The target was a DUF559 domain-containing protein: MAHSNINPKTRTRAQTLRRELTKAEQEMWDLLRDFRPRGARFRRETPIGPYIADFAWLSAKIIIEVDGHSHETNDGRRHDKQRDAWLRSQGFKVLRFDNDQVLDNSDYIFITLEAAISRFLKSEGATP

The starting binder was a nanobody, numbered sequentially along its chain: EVQLVESGGGLVQAGGSLRLSCVASGIITDDTPMAWYRQPPGNERDWVATIYRTLIGYADSVKGRFTVSRDNAKNTLYLQMNSLEPEDTATYYCWDILENIWGQGTLVTVSS

Co-folded model of the target and the binder:
Amino acid sequence: MAHSNINPKTRTRAQTLRRELTKAEQEMWDLLRDFRPRGARFRRETPIGPYIADFAWLSAKIIIEVDGHSHETNDGRRHDKQRDAWLRSQGFKVLRFDNDQVLDNSDYIFITLEAAISRFLKSEGATP
Amino acid sequence: EVQLVESGGGLVQAGGSLRLSCVASGIITDDTPMAWYRQPPGNERDWVATIYRTLIGYADSVKGRFTVSRDNAKNTLYLQMNSLEPEDTATYYCWDILENIWGQGTLVTVSS
């Protein structure tokens, strides 16, 4: 069987913190997919240079990051700050949301996504 | 290059009203998503309201009491705050979400 040694990976993914990140990431993915009929083309876990973005729409240069509680440590904040600066230097707009925002502030998340996606689609039609 | 300047804060009694203004130095339009946040003393910033075109969202704690609006001819975002409670005491910030530009804030103190 191709996955005879899956127990170690399964145990790792069962950790509570990773499950909470998966819930928030799943909620965000569901929201992003609702924009697909309007032309939004987000992909999950997208490689960009030395980093992997949680969600990216490469042609629009829009990155969505969903951060868990572990990203609020001093080391996590420094890494996120350095990563965001590099991504922005490459022309990306980085929208970063905490797990709690994604799970509890759905109107804020939806309105912010609506604005970013609509702004890009509008600029495509108005490009000189 | 856009700057945001909040005003209209002050001391008000519980049950009272205030209207906050946020004047932008550049042009804002209906296509400019704007938000109000507040930071209570000693706490993190909390989302209050967001406006983009006809889409408006409010935090549960302010629904029915606060109203966000904008006047594009004046490049101004407003927050009408009614039925104020001591828990509304905070520094209020406006935010241009996509440009990631924050104002300097205006302090609202609600006394019991």

All structures were computer models, and the effects on binding were predicted from them rather than measured.

## Round 1: D31E

The change D31E, in the binder's CDR1, left predicted binding about the same. D31 had formed a salt bridge with target K122, whereas E31 only grazed target R119 and K122. Glutamate kept the negative charge but carried it one methylene farther out. Since the salt bridge faded at no evident cost, its exact geometry probably mattered little. The starting design remained the template, the best design so far and the basis for further changes.

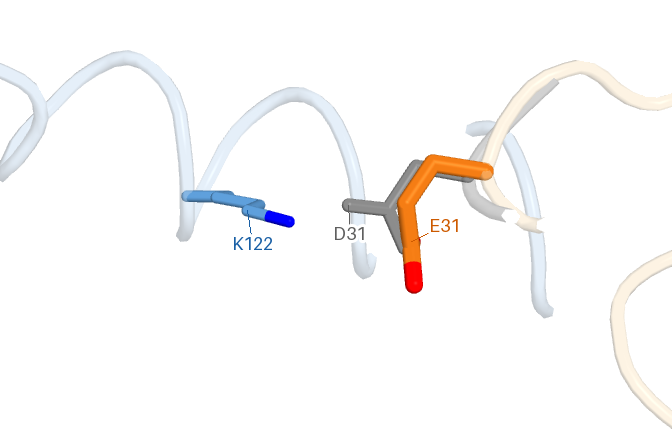
Binder change D31E near target K122, with the old side chain gray, the new one orange and the target blue. Here and below, any dashes link polar atoms that lie close in one sampled model; the text follows the consensus of the predictions, so the two can differ.

## Round 2: Y52I

Y52I, in CDR2, brought a predicted loss. The tyrosine had rested against E114 and A115 on a target helix, and isoleucine reached only A115. Contacts appeared elsewhere: binder Y37 met target Y108, binder I97 met target T112, and binder R53 hydrogen-bonded to target S118. These apparently did not compensate for exchanging a broad ring for a shorter, branched side chain. Y52 was retained.

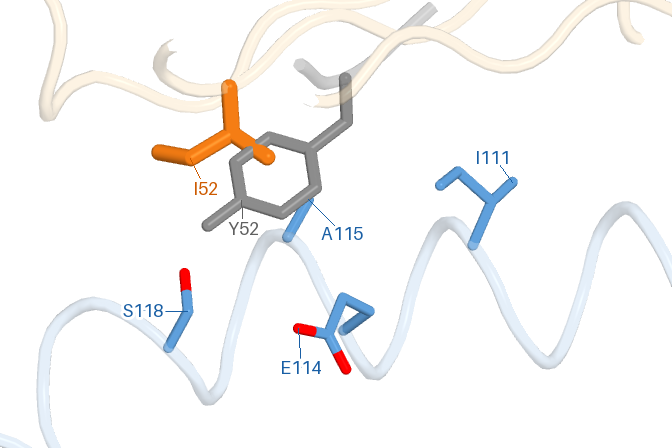
Binder change Y52I with target I111, E114, A115 and S118.

## Round 3: T32N and E99D

With T32N in CDR1 and E99D in CDR3, the nanobody was predicted to bind better. T32 had made no steady contact, and N32 only brushed target R119. D99 preserved the salt bridge that E99 had made with the same arginine, while binder Y52 gained contact with target I111. A shorter acid may hold an ion pair with less loss of flexibility, but the contributions of the two changes could not be separated. Both entered the template.

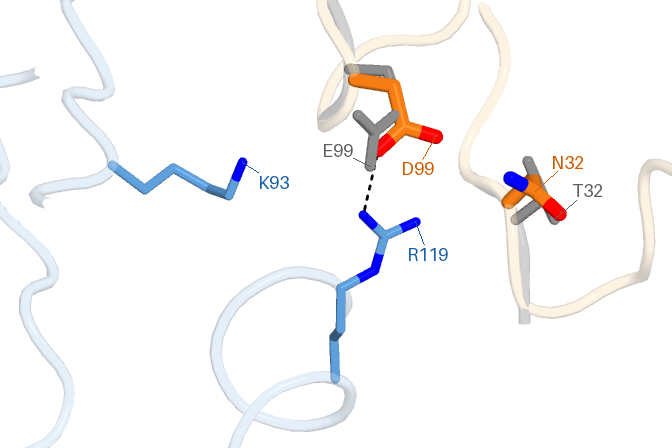
Binder changes E99D and T32N with target K93 and R119.

## Round 4: P33L

The calculation favored P33L, in CDR1. Proline had touched only target A115, whereas leucine lay across I111, T112 and A115, although binder Y52 gave up its contact with I111. Residues three or four apart share a face of a helix, and these offered a largely nonpolar surface. Leucine probably covered it more fully than the compact proline ring could. L33 was carried forward.

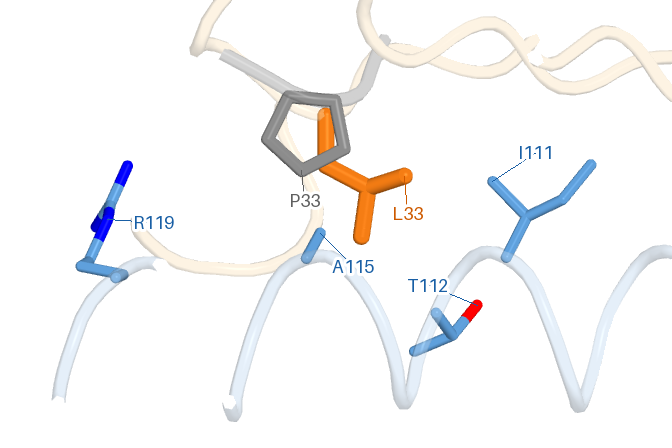
Binder change P33L with target I111, T112, A115 and R119.

## Round 5: I28L

The predicted effect of I28L, also in CDR1, was neutral. Neither isoleucine nor leucine made lasting contact with the target, so exchanging one hydrophobic isomer for the other had little evident bearing on the interface. The template kept I28.

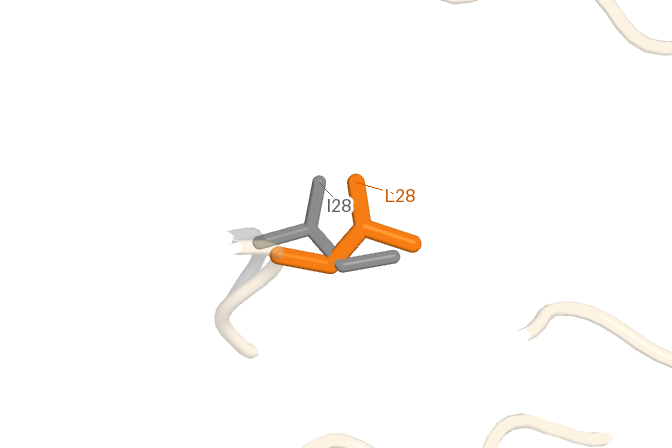
Binder change I28L, with no target residue near enough to be drawn.

## Round 6: L98Y

L98Y, in CDR3, produced a large predicted loss. L98 had played two roles: its backbone hydrogen-bonded to K93 on a target strand, and its side chain nestled against A115, A116 and R119 on the target helix. The variant could not be placed reliably on the target, so its contacts were unknown. A rigid ring with a polar tip may have been a poor fit for the space that leucine occupied. L98 stayed.

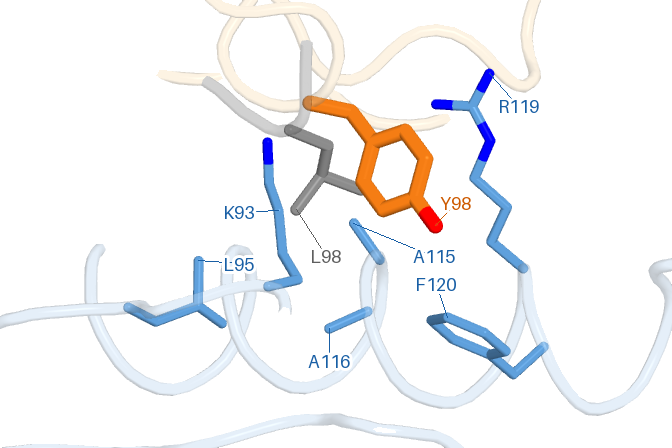
Binder change L98Y with target K93, L95, A115, A116, R119 and F120.

## Round 7: Y52R and R53Y

Exchanging two CDR2 neighbors through Y52R and R53Y gave a design that ranked far worse. In the template, Y52 lay against target E114 and A115, and R53 sat near the like charge of target K122. Removing that repulsion and offering E114 a positive partner might have been expected to help, yet no dependable binding arrangement emerged. Loss of the ring at position 52 was a plausible cause, given round 2, but was not isolated here. Neither change was kept.

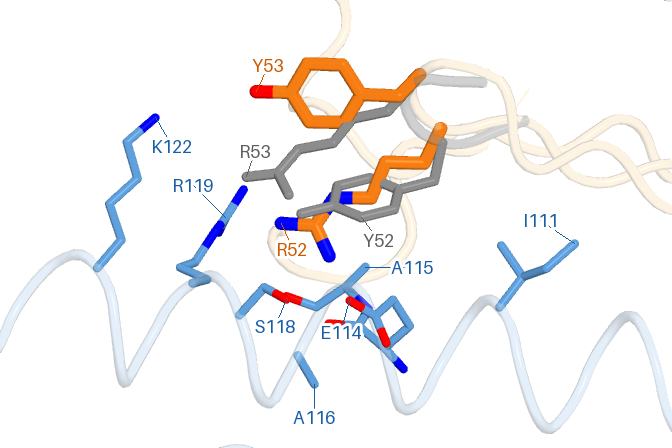
Binder changes Y52R and R53Y, overlaid on the template's pose, with target E114, A115, S118 and K122.

## Round 8: D99T

D99T, in CDR3, was strongly disfavored by the calculation. The salt bridge to target R119 disappeared, and the uncharged threonine found no steady partner. The backbone hydrogen bond between binder L98 and target K93 was lost as well. This suggested that the acid both paired with the arginine and helped to hold the neighboring backbone in place. The template retained D99.

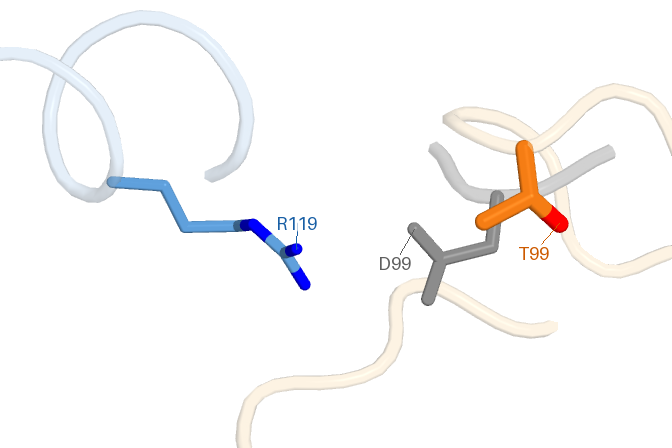
Binder change D99T with target R119.

## Round 9: I97V and L98Y

The CDR3 pair I97V and L98Y was predicted to bind far worse. I97 had leaned on target Y108, a contact that the shorter valine did not maintain. Y98 lay against target K93, A116 and R119, but lacked leucine's contact with A115 and its backbone hydrogen bond to K93. Because L98Y alone had already caused a large predicted loss, the cost of I97V remained uncertain. Both were set aside.

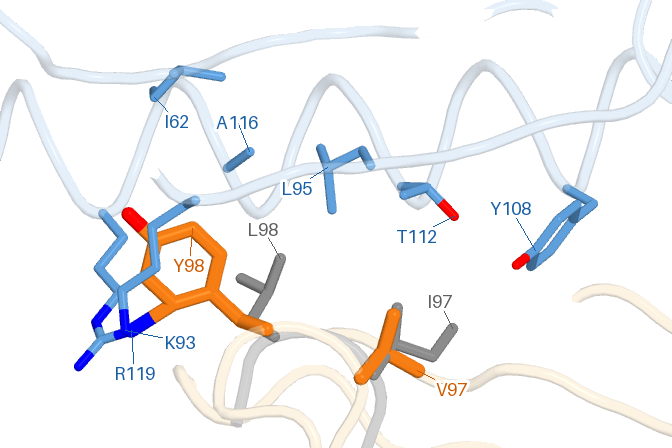
Binder changes L98Y and I97V with target K93, Y108, T112, A116 and R119.

## Round 10: I28L and N100D

Combining I28L in CDR1 with N100D in CDR3 made no appreciable difference to the ranking. Neither position engaged the target steadily, before or after. Although the new acid directly followed binder D99, it found no salt bridge of its own, which suggested that negative charge needed a well-placed partner to be useful. The template was unchanged.

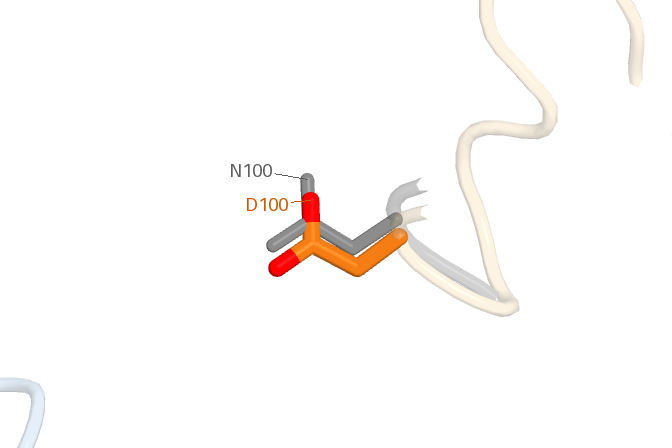
Binder change N100D, with no target residue close enough to be shown.

## Round 11: Y52M and I97V

A large predicted loss followed from Y52M in CDR2 together with I97V in CDR3. Y52 had covered target E114 and A115, and I97 had touched target Y108, but the variant's model was too uncertain to assign contacts. Replacing a flat ring with a flexible chain while shortening the isoleucine may have loosened two places along the same helix. Neither change was adopted.

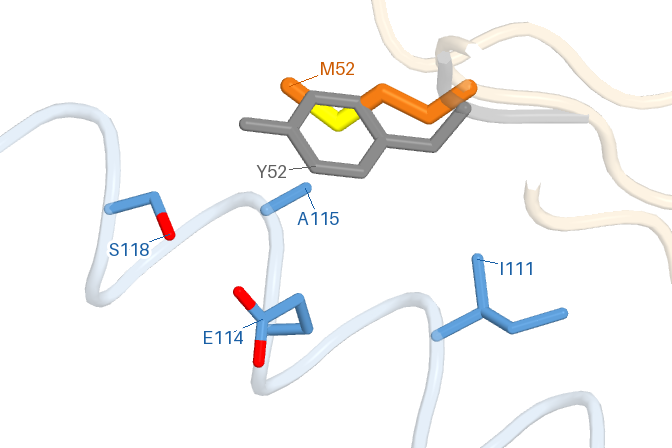
Binder change Y52M, superimposed on the template's pose, with target I111, E114, A115 and S118.

## Round 12: L33F

With L33F in CDR1, the design ranked far worse. Leucine had fitted against target I111, T112 and A115, and no trustworthy placement was found with phenylalanine. Taken with round 4, this pointed to a limit on size or shape: leucine reached more of the helix than proline, but an aromatic ring was probably too bulky. L33 remained.

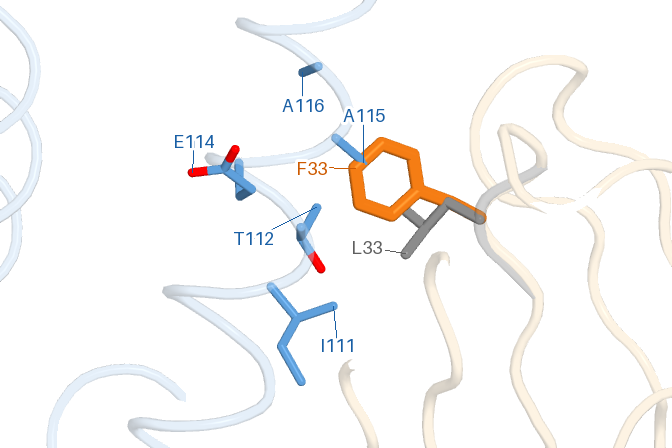
Binder change L33F, laid onto the template's pose, with target I111, T112 and A115.

## Round 13: T50I, T54D, G57A and N100D

The CDR2 changes T50I, T54D and G57A, made with N100D in CDR3, yielded a predicted gain. T50 had contacted target I111, and I50 reached both Y108 and I111. G57 had only skimmed target D107 and I111, whereas A57 settled against D107. Positions 54 and 100 had no steady contact in either form. In the binder's framework, W47 gained a hydrogen bond to target N105, and Y37 lost one to target Q101.

Added nonpolar surface at positions 50 and 57 was the likeliest explanation, particularly as N100D had seemed neutral in round 10, but no single change could be credited. All four passed into the template.

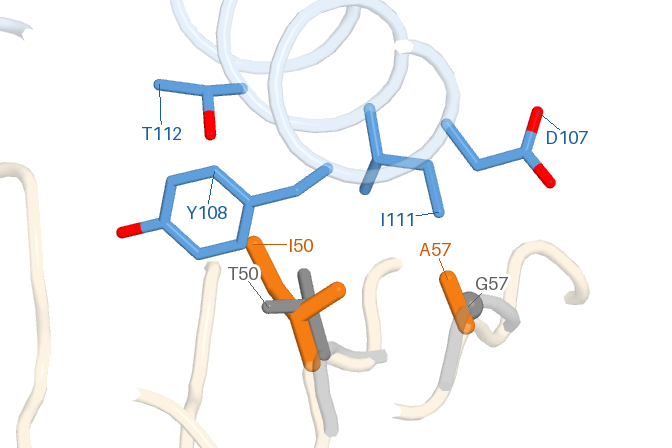
Binder changes T50I and G57A with target D107, Y108, I111 and T112.

## Round 14: L55N and L98F

The predicted effect of L55N in CDR2 and L98F in CDR3 was negative. L55 had spanned target I111 and E114, and the polar asparagine kept only I111. F98 preserved leucine's backbone hydrogen bond and helix contacts, and added packing against target K93 and L95. The cost could have come from reduced coverage at position 55, the fit of the ring at 98, or both. The template kept both leucines.

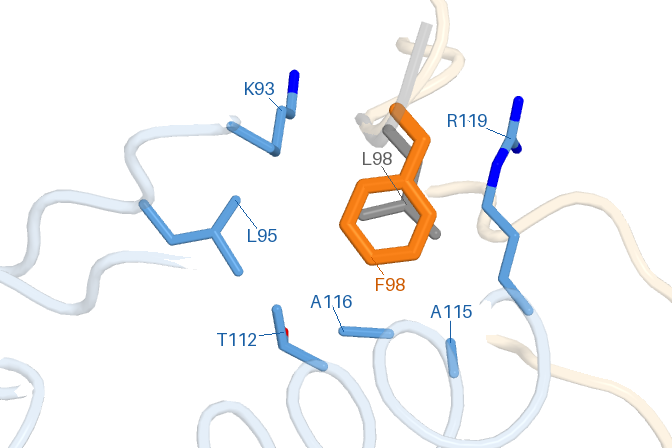
Binder change L98F with target K93, L95, A115, A116 and R119.

## Round 15: L33R, Y52E, L98I and D99S

The calculation strongly disfavored the combination of L33R, Y52E, L98I and D99S. The original residues had together contacted target T112, E114, A115, A116 and R119, as well as K93, and the variant had no reliable docked structure. It put a charge on a largely nonpolar patch, set an acid near target E114, reshaped position 98 and removed the acid that paired with target R119. Any of these could have contributed, and none was retained.

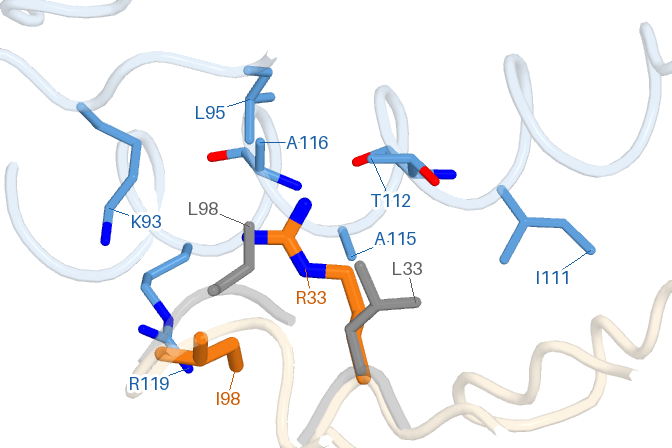
Binder changes L33R and L98I, overlaid on the template's pose, with target K93, T112, A115, A116 and R119.

## Round 16: D31N, L33F, I50L and Y52R

A variant carrying D31N, L33F, I50L and Y52R was predicted to bind far worse. In the template, D31 paired with target K122, while the other three residues covered the target helix between Y108 and A115. The new contacts could not be established. L33F had been very costly alone and may have sufficed here, so little could be learned about D31N or I50L. The template stood.

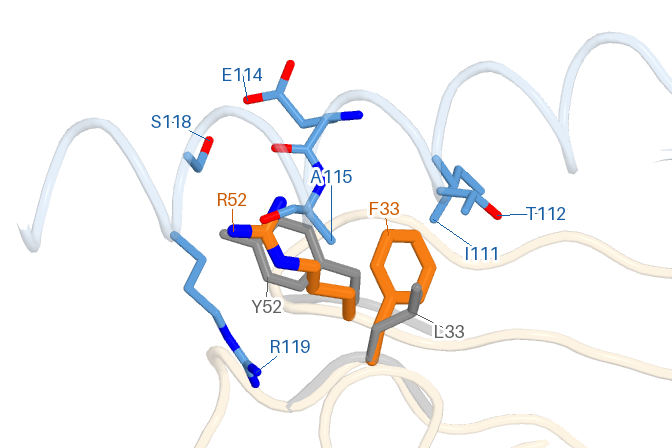
Binder changes L33F and Y52R, placed on the template's pose, with target I111, T112, E114 and A115.

## Round 17: L98F

On its own, L98F ranked worse. Like leucine, phenylalanine made the backbone hydrogen bond to target K93 and touched A115, A116 and R119, and it also reached target L95. The contacts therefore did not explain the predicted loss. Together with L98Y, the result suggested that this site suited leucine's shape better than an aromatic ring, even one that touched more of the target. L98 was kept.

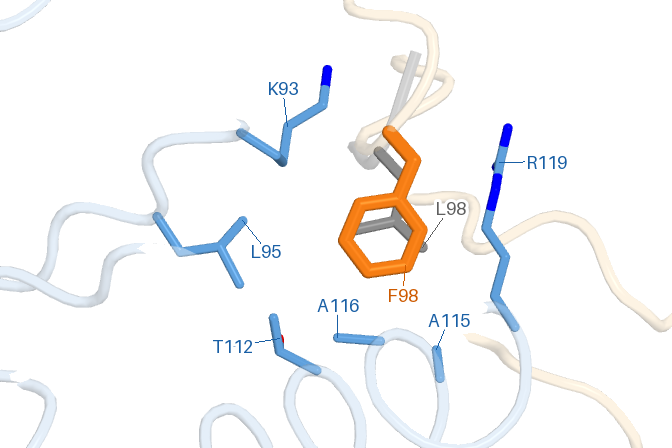
Binder change L98F with target K93, L95, T112, A115, A116 and R119.

## Round 18: A57F and L98E

A57F in CDR2 and L98E in CDR3 had a strongly negative predicted effect. A57 had sat against target D107, and L98 between target K93 and the helix, but the variant took up no convincing position. Phenylalanine may have crowded a site suited to a methyl group. Glutamate, despite the basic residues nearby, may have paid too much to shed water beside target A115 and A116. The two effects were not separable, and both changes were dropped.

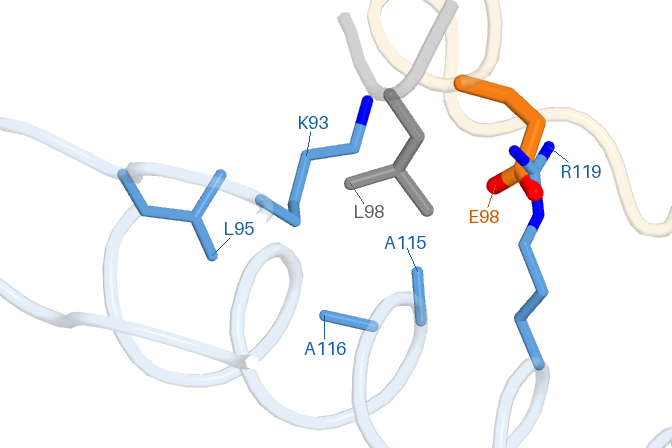
Binder change L98E, superimposed on the template's pose, with target K93, L95, A115, A116 and R119.

## Round 19: Y52K

Y52K, in CDR2, led to a large predicted loss. Lysine could in principle have paired with target E114, but no credible complex was obtained to show what replaced tyrosine's contacts with E114 and A115. As with isoleucine in round 2, the simplest inference was that the broad aromatic side chain supplied a fit that its replacement lacked. The template kept Y52.

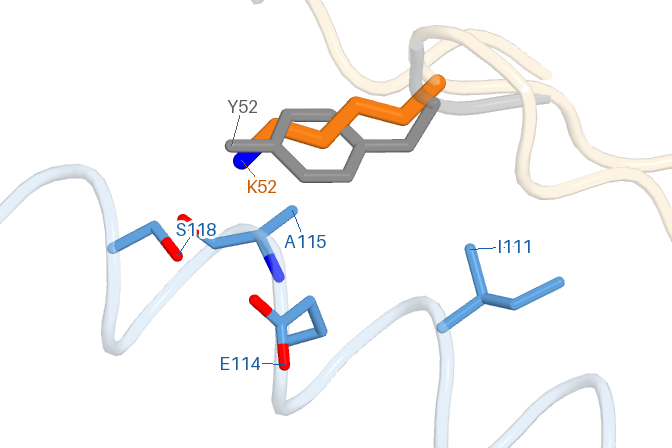
Binder change Y52K, laid onto the template's pose, with target I111, E114, A115 and S118.

## The resulting design and the target's preferences

The best design overall was the template from round 13, carrying T32N, P33L, T50I, T54D, G57A, E99D and N100D. It ranked far better than the start, and its interface was predicted with confidence.

Its sequence was: EVQLVESGGGLVQAGGSLRLSCVASGIITDDNLMAWYRQPPGNERDWVAIIYRDLIAYADSVKGRFTVSRDNAKNTLYLQMNSLEPEDTATYYCWDILDDIWGQGTLVTVSS

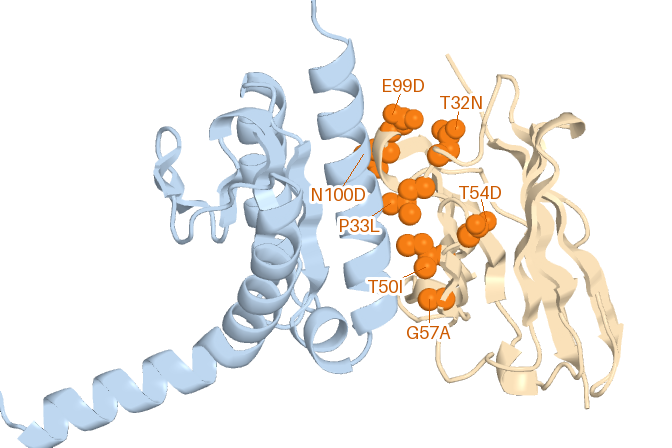
The whole final complex, with the target pale blue, the binder pale orange and the side chains that differ from the start as orange spheres.

The predictions favored a binder that covered the target helix from D107 to K122 with closely fitted, mostly nonpolar side chains. The clearest preferences were for leucine at binder position 33, against target T112 and A115; tyrosine at 52, over target E114 and A115; and leucine at 98, against target A115, A116 and R119, with its backbone bonded to K93. They also favored an acid at binder position 99 to pair with target R119, whereas the salt bridge from binder D31 to target K122 appeared less critical.

Binder Y37, W47, I50 and I97 gathered around target Y108, with hydrogen bonds from Y37 to that tyrosine and from W47 to target N105. Binder L55 covered target I111 and E114, and the small A57 met target D107. These contacts belonged to the favored design, although their separate contributions were not established.

The calculation disfavored phenylalanine at binder position 33, either aromatic residue tried at 98, every design that replaced Y52, and removal of the acid at 99. Changes confined to positions 28 and 100, which had no steady target contact, made little difference. On this surface, predicted binding seemed to depend more on side chains of matching size and shape than on added bulk or charge.